# Refining a nanobody against a bacterial nucleotidyltransferase

The target was a nucleotidyltransferase from Bacillota, possibly a single domain of the enzyme. Its site spanned helices, strands and loops, mixing acidic side chains with aromatic and aliphatic ones.

Target sequence: MDNREISERINRFVESVIPEYNPEKIVLYGSYAKGTNNENSDIDIAIIVDEVKGSFLEKEARLYKIRRNIDSNIEPILIEKNSDRSGFLNHILSYGQILFSR

Starting nanobody: QVQLVESGGGLVQAGGSLRLSCAASGFSSSRKRRYWYRQAPGKEREWVAAINRRGSWAEYADSVKGRFTISRDNAKNTVYLQMNSLKPEDTAVYYCYVRFLGKYWGQGTQVTVSA

Predicted structure:
């Protein structure tokens, strides 16, 4: 699978997520963002929202349903912007590729 | 129903090593990204390390990079944190964490590094 095909699949995922989640940012991180990926690498994507209304569990599970018709290597995580004081969000933002910003 | 149990903490002198383990149970798939966090007295919990579902890619907080190694054994549904060249500032309760249909934390294991 070439880089153009992977980019098109990532864009399809991002476009499907935006209307459902109204994210502040969507960020590609991990090996794909660092350029160390191979055919078996996950496509790590963070969906950063202000807050999750309702069930966080159901909202995160929905991301897996969305990726199912696009690429099963997409590994989404849902992050509430203001509740991540642990440093992980800042870490992935320090090198990640911004796929969408509101 | 997800349970995470840390072990391997203890008291060690500066410059020493410890290996933490985190056994997971209670879900049908163990193939999720795993994390280590820590919380020092009087401080907020901070991220330490993360490992992808296959164990082929790991990330570290700057404060531990080069000294700590996260690894996993998916057959045992267990994640490890090898901590080398320990410093007094590494003293904390260490927690493992997973995001699988929710946010799940272990009870923590105490690591104390004496000068």

Numbering runs sequentially along each chain. All structures were computed, and every effect on binding was a prediction rather than a measurement. A script chose the substitutions, applying each trial to the running best.

## Trial 1: Positions 35 and 57

The bottom line on tyrosine 35 to leucine with tryptophan 57 to arginine was poorer predicted binding. In CDR1, Tyr35 had rested against target Phe88, while Trp57 in CDR2 had covered target Gly30, Ser31 and Lys34. The variant had no reliable pose. Losing either aromatic surface might have been responsible.

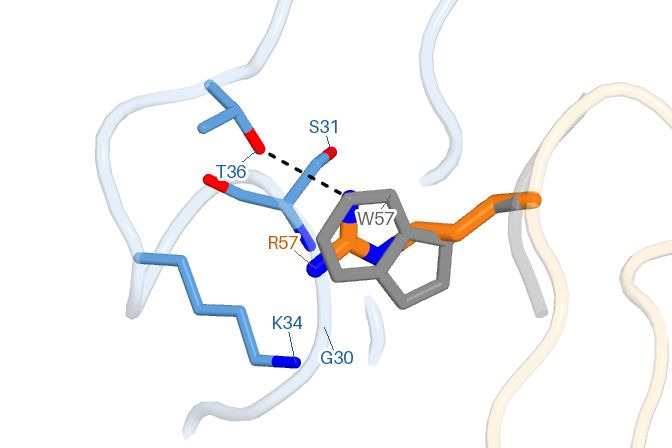
Tryptophan 57 to arginine near target Gly30, Ser31 and Lys34, with the old side chain gray, the new one orange and target residues blue. The close-ups each come from a single predicted structure, whose polar contacts are dashed; only those that persist from model to model count as bonds in the text.

## Trial 2: Positions 33 and 103

Arginine 33 to tryptophan with lysine 103 to tryptophan was computed to be unfavorable. In CDR1, Trp33 kept contact with target Tyr29 but traded the salt bridge to target Asp44 for packing and a hydrogen bond. In CDR3, Trp103 met target Phe56, as lysine had. The lost charge pairing was a plausible cost.

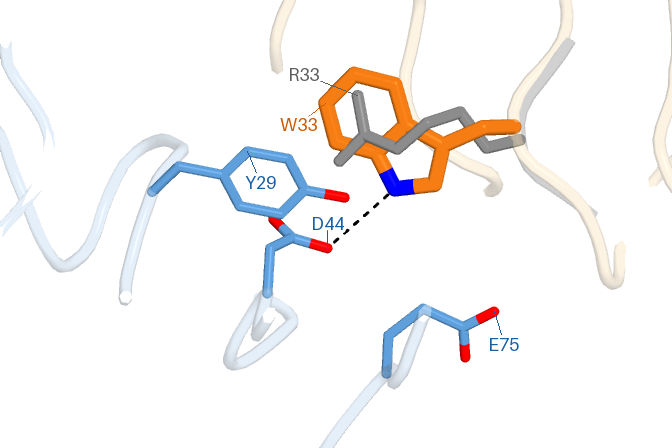
Arginine 33 to tryptophan near target Tyr29, Asp44 and Glu75.

## Trial 3: Positions 99 and 103

For arginine 99 to alanine with lysine 103 to leucine, the predicted change in binding was a large decrease. Both original CDR3 residues had touched target Phe56. Arg99 had also formed a salt bridge with target Glu60 and a hydrogen bond to the target's Leu78 backbone. Alanine's methyl group could supply neither, and the variant's placement was uncertain.

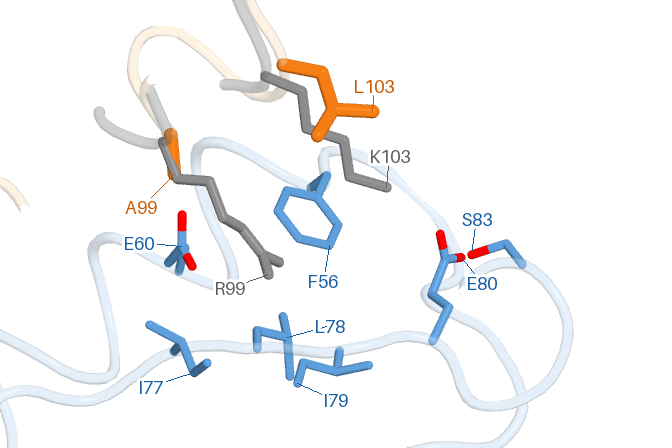
Arginine 99 to alanine and lysine 103 to leucine, overlaid on the earlier pose near target Phe56, Glu60, Leu78 and Glu80.

## Trial 4: Position 31

Predicted binding with arginine 31 to lysine held about level. This CDR1 arginine had no consistent target contact, and lysine only grazed target Glu75, so the conservative swap probably had little to disturb. The starting design remained the running best.

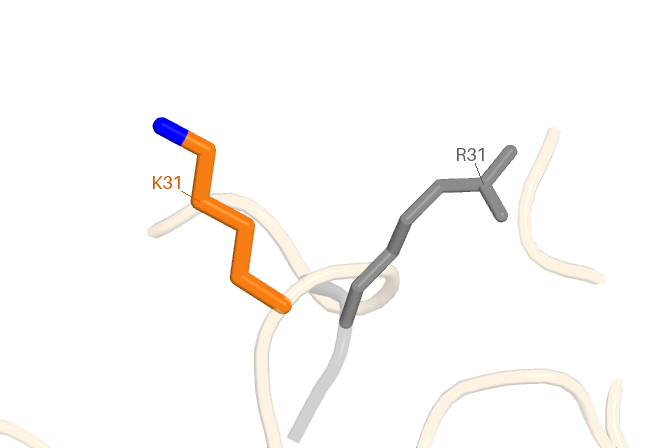
Arginine 31 to lysine, with no target residue near enough to draw.

## Trial 5: Positions 99 and 102

Modeled together, arginine 99 to leucine and glycine 102 to lysine appeared to impair binding severely. No dependable pose emerged. Leucine could not reproduce arginine's polar bonds to target Glu60 and Leu78. Alternatively, lysine may have crowded CDR3 where glycine had brushed target Leu57.

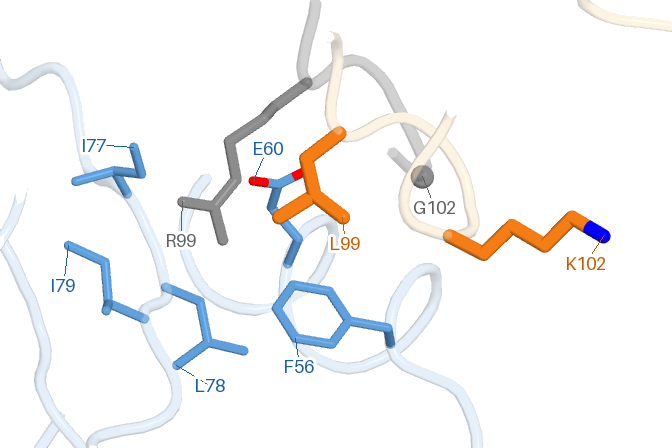
Arginine 99 to leucine and glycine 102 to lysine near target Phe56, Glu60 and Leu78.

## Trial 6: Position 50

The bottom line on alanine 50 to asparagine was greatly improved predicted binding. Both versions of this CDR2 residue only skimmed target Phe88. Elsewhere, framework Glu44 gained packing against target Arg85, and CDR3's Leu101 lost its packing on target Leu57. These shifts did not explain so large a gain. Asn50 joined the running best.

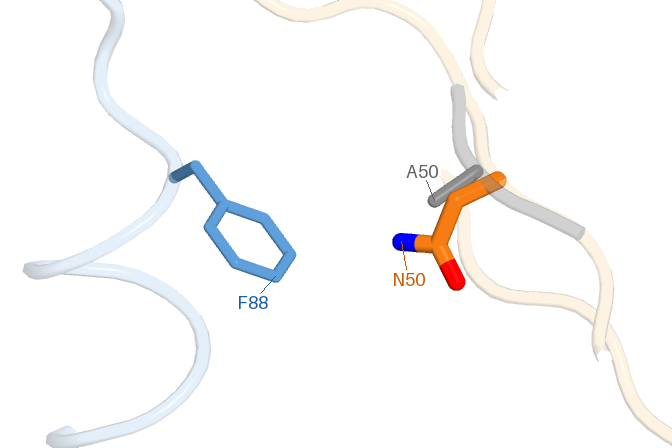
Alanine 50 to asparagine beside target Phe88.

## Trial 7: Position 32

Lysine 32 to arginine had essentially no computed effect. In CDR1, lysine had been at the fringe of target Tyr64 and Glu75, whereas arginine settled against Tyr64. Binder Arg53 gained packing on target Glu75, but binder Glu59 lost packing on target His91, perhaps offsetting the gains. The substitution was not kept.

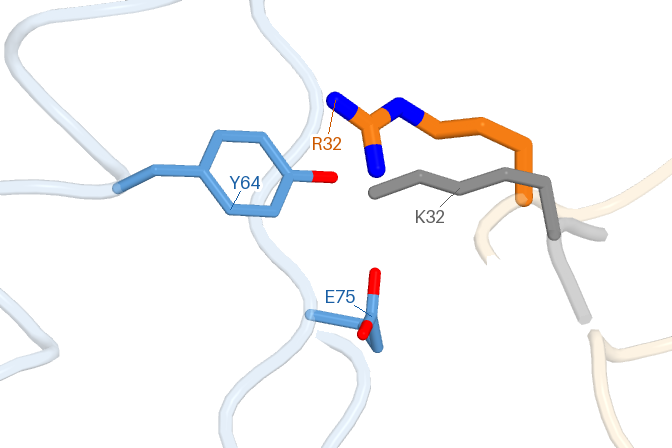
Lysine 32 to arginine near target Tyr64 and Glu75.

## Trial 8: Positions 32 and 57

For lysine 32 to arginine with tryptophan 57 to phenylalanine, the predicted change in binding was an increase. Arg32 again met target Tyr64. Phe57 covered target Gly30 and Ser31 and restored the Lys34 contact that tryptophan lacked in the running best. Since Arg32 alone had been neutral, the smaller ring probably fitted better, alone or in concert with it. Both were carried forward.

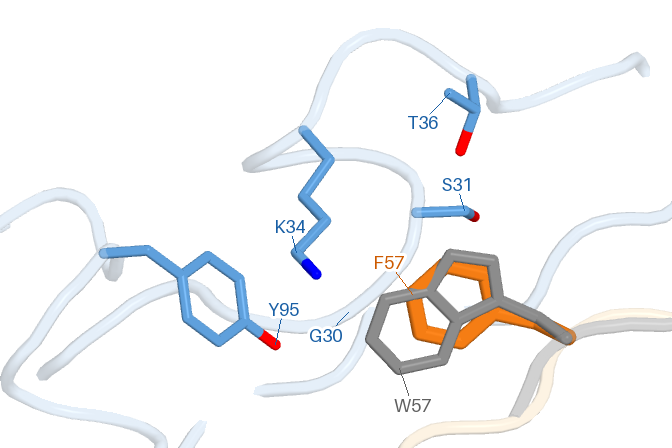
Tryptophan 57 to phenylalanine near target Gly30, Ser31 and Lys34.

## Trial 9: Positions 54 and 102

Predicted binding with arginine 54 to valine and glycine 102 to serine worsened. In CDR2, valine gave up arginine's contact with target Asn40, while serine stayed as marginal to target Leu57 as glycine had been. Branching at 54 or reduced flexibility at 102 might have strained a loop, but the contacts could not settle this.

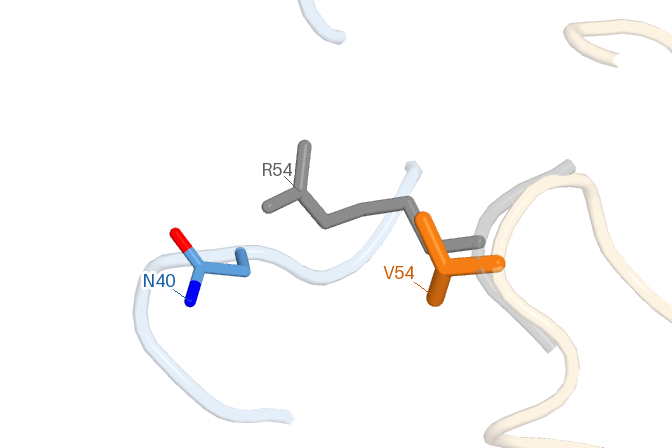
Arginine 54 to valine near target Asn40.

## Trial 10: Positions 52 and 57

In the model, asparagine 52 to phenylalanine with phenylalanine 57 to tyrosine appeared to impair binding. Asn52 in CDR2 had hardly reached target Asp42, whereas Phe52 pressed against target Tyr29, Gly30 and Asp44. Tyr57 lost target Lys34. Although binder Arg33 gained hydrogen bonds, covering an acidic group with a nonpolar ring, or reseating residue 57, may have cost more.

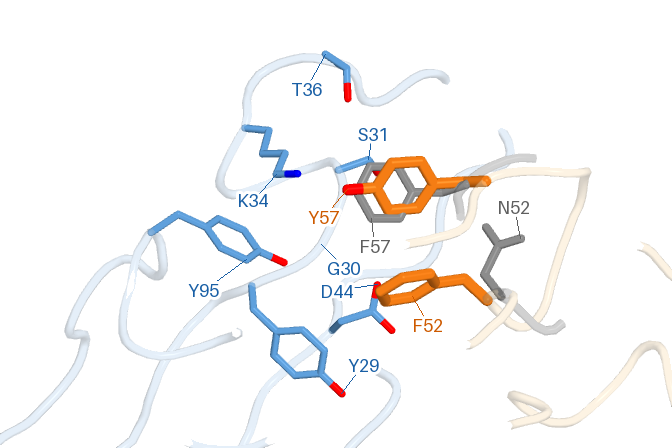
Asparagine 52 to phenylalanine and phenylalanine 57 to tyrosine near target Tyr29, Gly30, Lys34 and Asp44.

## Trial 11: Positions 35 and 102

The bottom line on tyrosine 35 to valine with glycine 102 to histidine was much poorer predicted binding. Valine no longer reached target Phe88, and histidine merely brushed target Leu57. Losing ring-against-ring packing was a plausible cause, though replacing the flexible glycine could also have mattered.

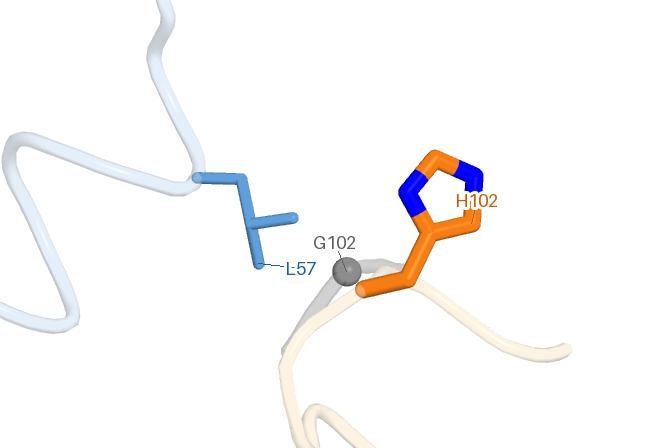
Glycine 102 to histidine beside target Leu57.

## Trial 12: Positions 99 and 100

Arginine 99 to glutamine with phenylalanine 100 to alanine was computed to be favorable. Glutamine surrendered the salt bridge to target Glu60 but kept the hydrogen bond to the Leu78 backbone and nestled against target Phe56, Glu60 and Ile77. Phe100 had made no lasting contact, and alanine just grazed Glu60.

Binder Tyr35 now reached target Ile77, Leu101 met target Glu60, and Lys103 formed a salt bridge with target Glu80. The smaller pair may have let CDR3 sit closer. Both entered the running best, with neither credited alone.

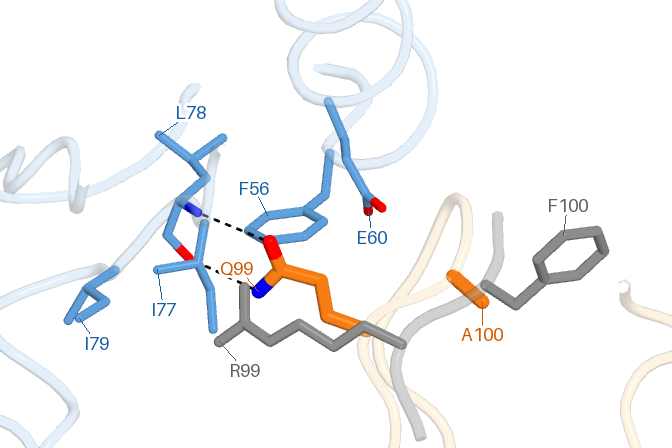
Arginine 99 to glutamine and phenylalanine 100 to alanine near target Phe56, Glu60, Ile77 and Leu78.

## Trial 13: Position 99

For glutamine 99 to isoleucine, the predicted change in binding was a steep decrease. Isoleucine still touched target Glu60 and Ile77 but lost Phe56 and the hydrogen bond to Leu78. Binder Tyr35 and Leu101 also lost their recent contacts. Together with the alanine and leucine variants, this suggested that position 99 needed a hydrogen-bond donor, as both arginine and glutamine provided.

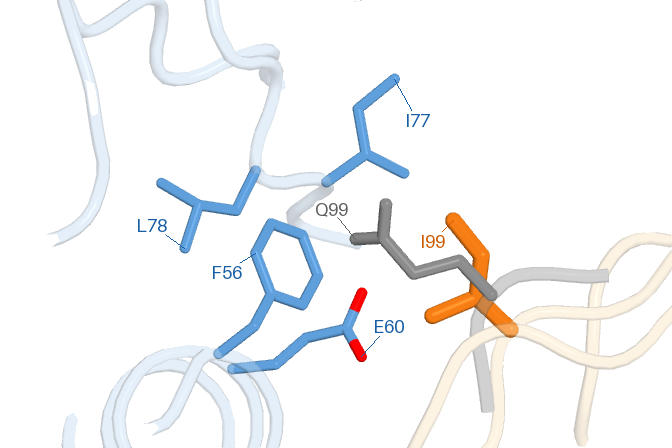
Glutamine 99 to isoleucine near target Phe56, Glu60, Ile77 and Leu78.

## Trial 14: Position 35

Predicted binding with tyrosine 35 to glutamate worsened sharply. Glutamate abandoned target Ile77 and Phe88 for a salt bridge with target Arg85, and framework Tyr37 and Trp47 lost their packing on target Ser86. The new charge pair apparently could not replace an aromatic ring on this hydrophobic patch, consistent with the leucine and valine variants.

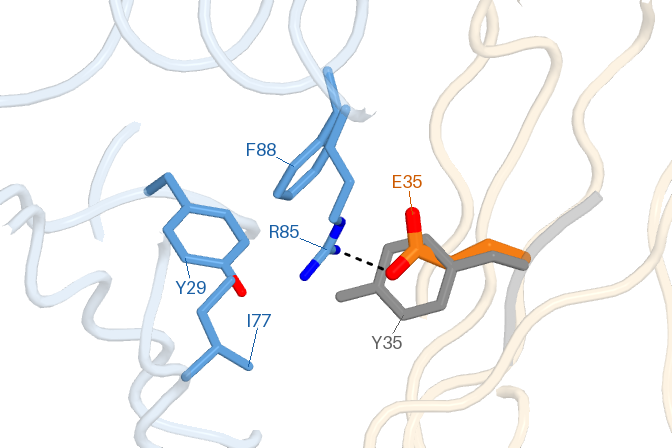
Tyrosine 35 to glutamate near target Ile77, Arg85 and Phe88.

## Trial 15: Positions 32 and 54

As modeled, arginine 32 to leucine with arginine 54 to histidine appeared to impair binding heavily. Leu32 lost target Tyr64. His54 retained a hydrogen bond to the target's Asn40 backbone but not the salt bridge with Asp42. Removing two positive charges beside an acidic surface may have contributed.

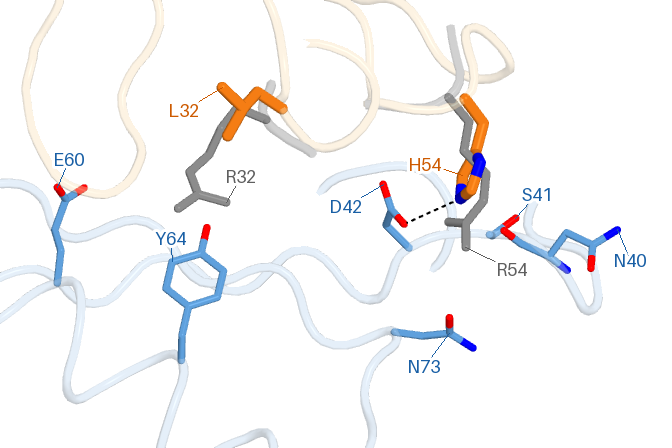
Arginine 32 to leucine and arginine 54 to histidine near target Asn40, Asp42 and Tyr64.

## Trial 16: Positions 32 and 54

The bottom line on arginine 32 to lysine with arginine 54 to serine was roughly unchanged predicted binding. Lys32 hydrogen-bonded to target Tyr64, while Ser54 let go of target Asn40 and Asp42. Arg54's bonds therefore looked dispensable, hinting that the previous loss arose from Leu32 or an awkward histidine. Neither substitution was kept.

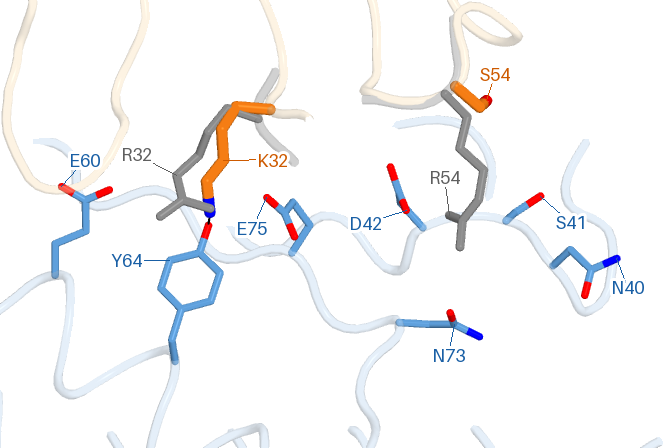
Arginine 32 to lysine and arginine 54 to serine near target Asn40, Asp42 and Tyr64.

## The overall best

The design from trial 12 came out on top, carrying Arg32, Asn50, Phe57, Gln99 and Ala100. Its interface was confidently modeled, and its predicted binding was far better than the start's.

Final sequence: QVQLVESGGGLVQAGGSLRLSCAASGFSSSRRRRYWYRQAPGKEREWVANINRRGSFAEYADSVKGRFTISRDNAKNTVYLQMNSLKPEDTAVYYCYVQALGKYWGQGTQVTVSA

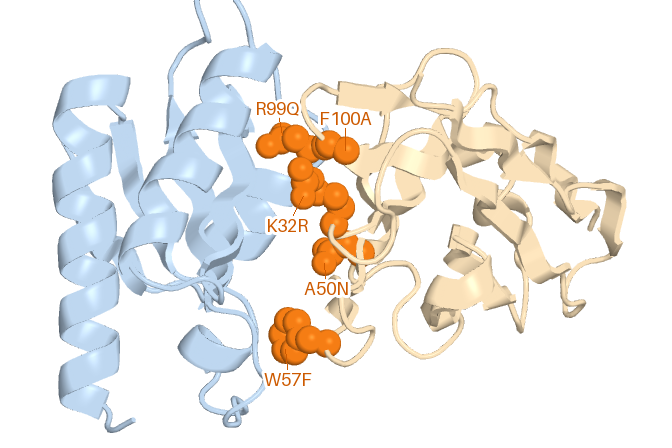
The final complex, with the target pale blue, the binder pale orange and side chains differing from the start as orange spheres.

## What this target wanted

The predictions most clearly favored tyrosine at binder position 35, against target Ile77 and Phe88, and a hydrogen-bond donor at 99 for the target's Leu78 backbone, best as glutamine beside Ala100. They also favored asparagine at 50, phenylalanine at 57, and arginine or lysine at 32, facing target Tyr64.

Binder Arg33, Arg53 and Lys103 paired with target acids in the final model. Trp47 and Glu59 met target His91 and its surroundings, although they and Arg53 were never varied.

The predictions argued against nonpolar side chains at 99 and against aliphatic or acidic ones at 35. More tentatively, since these came only in paired substitutions, they disfavored bulky rings at 33 and 52 and any replacement of Gly102.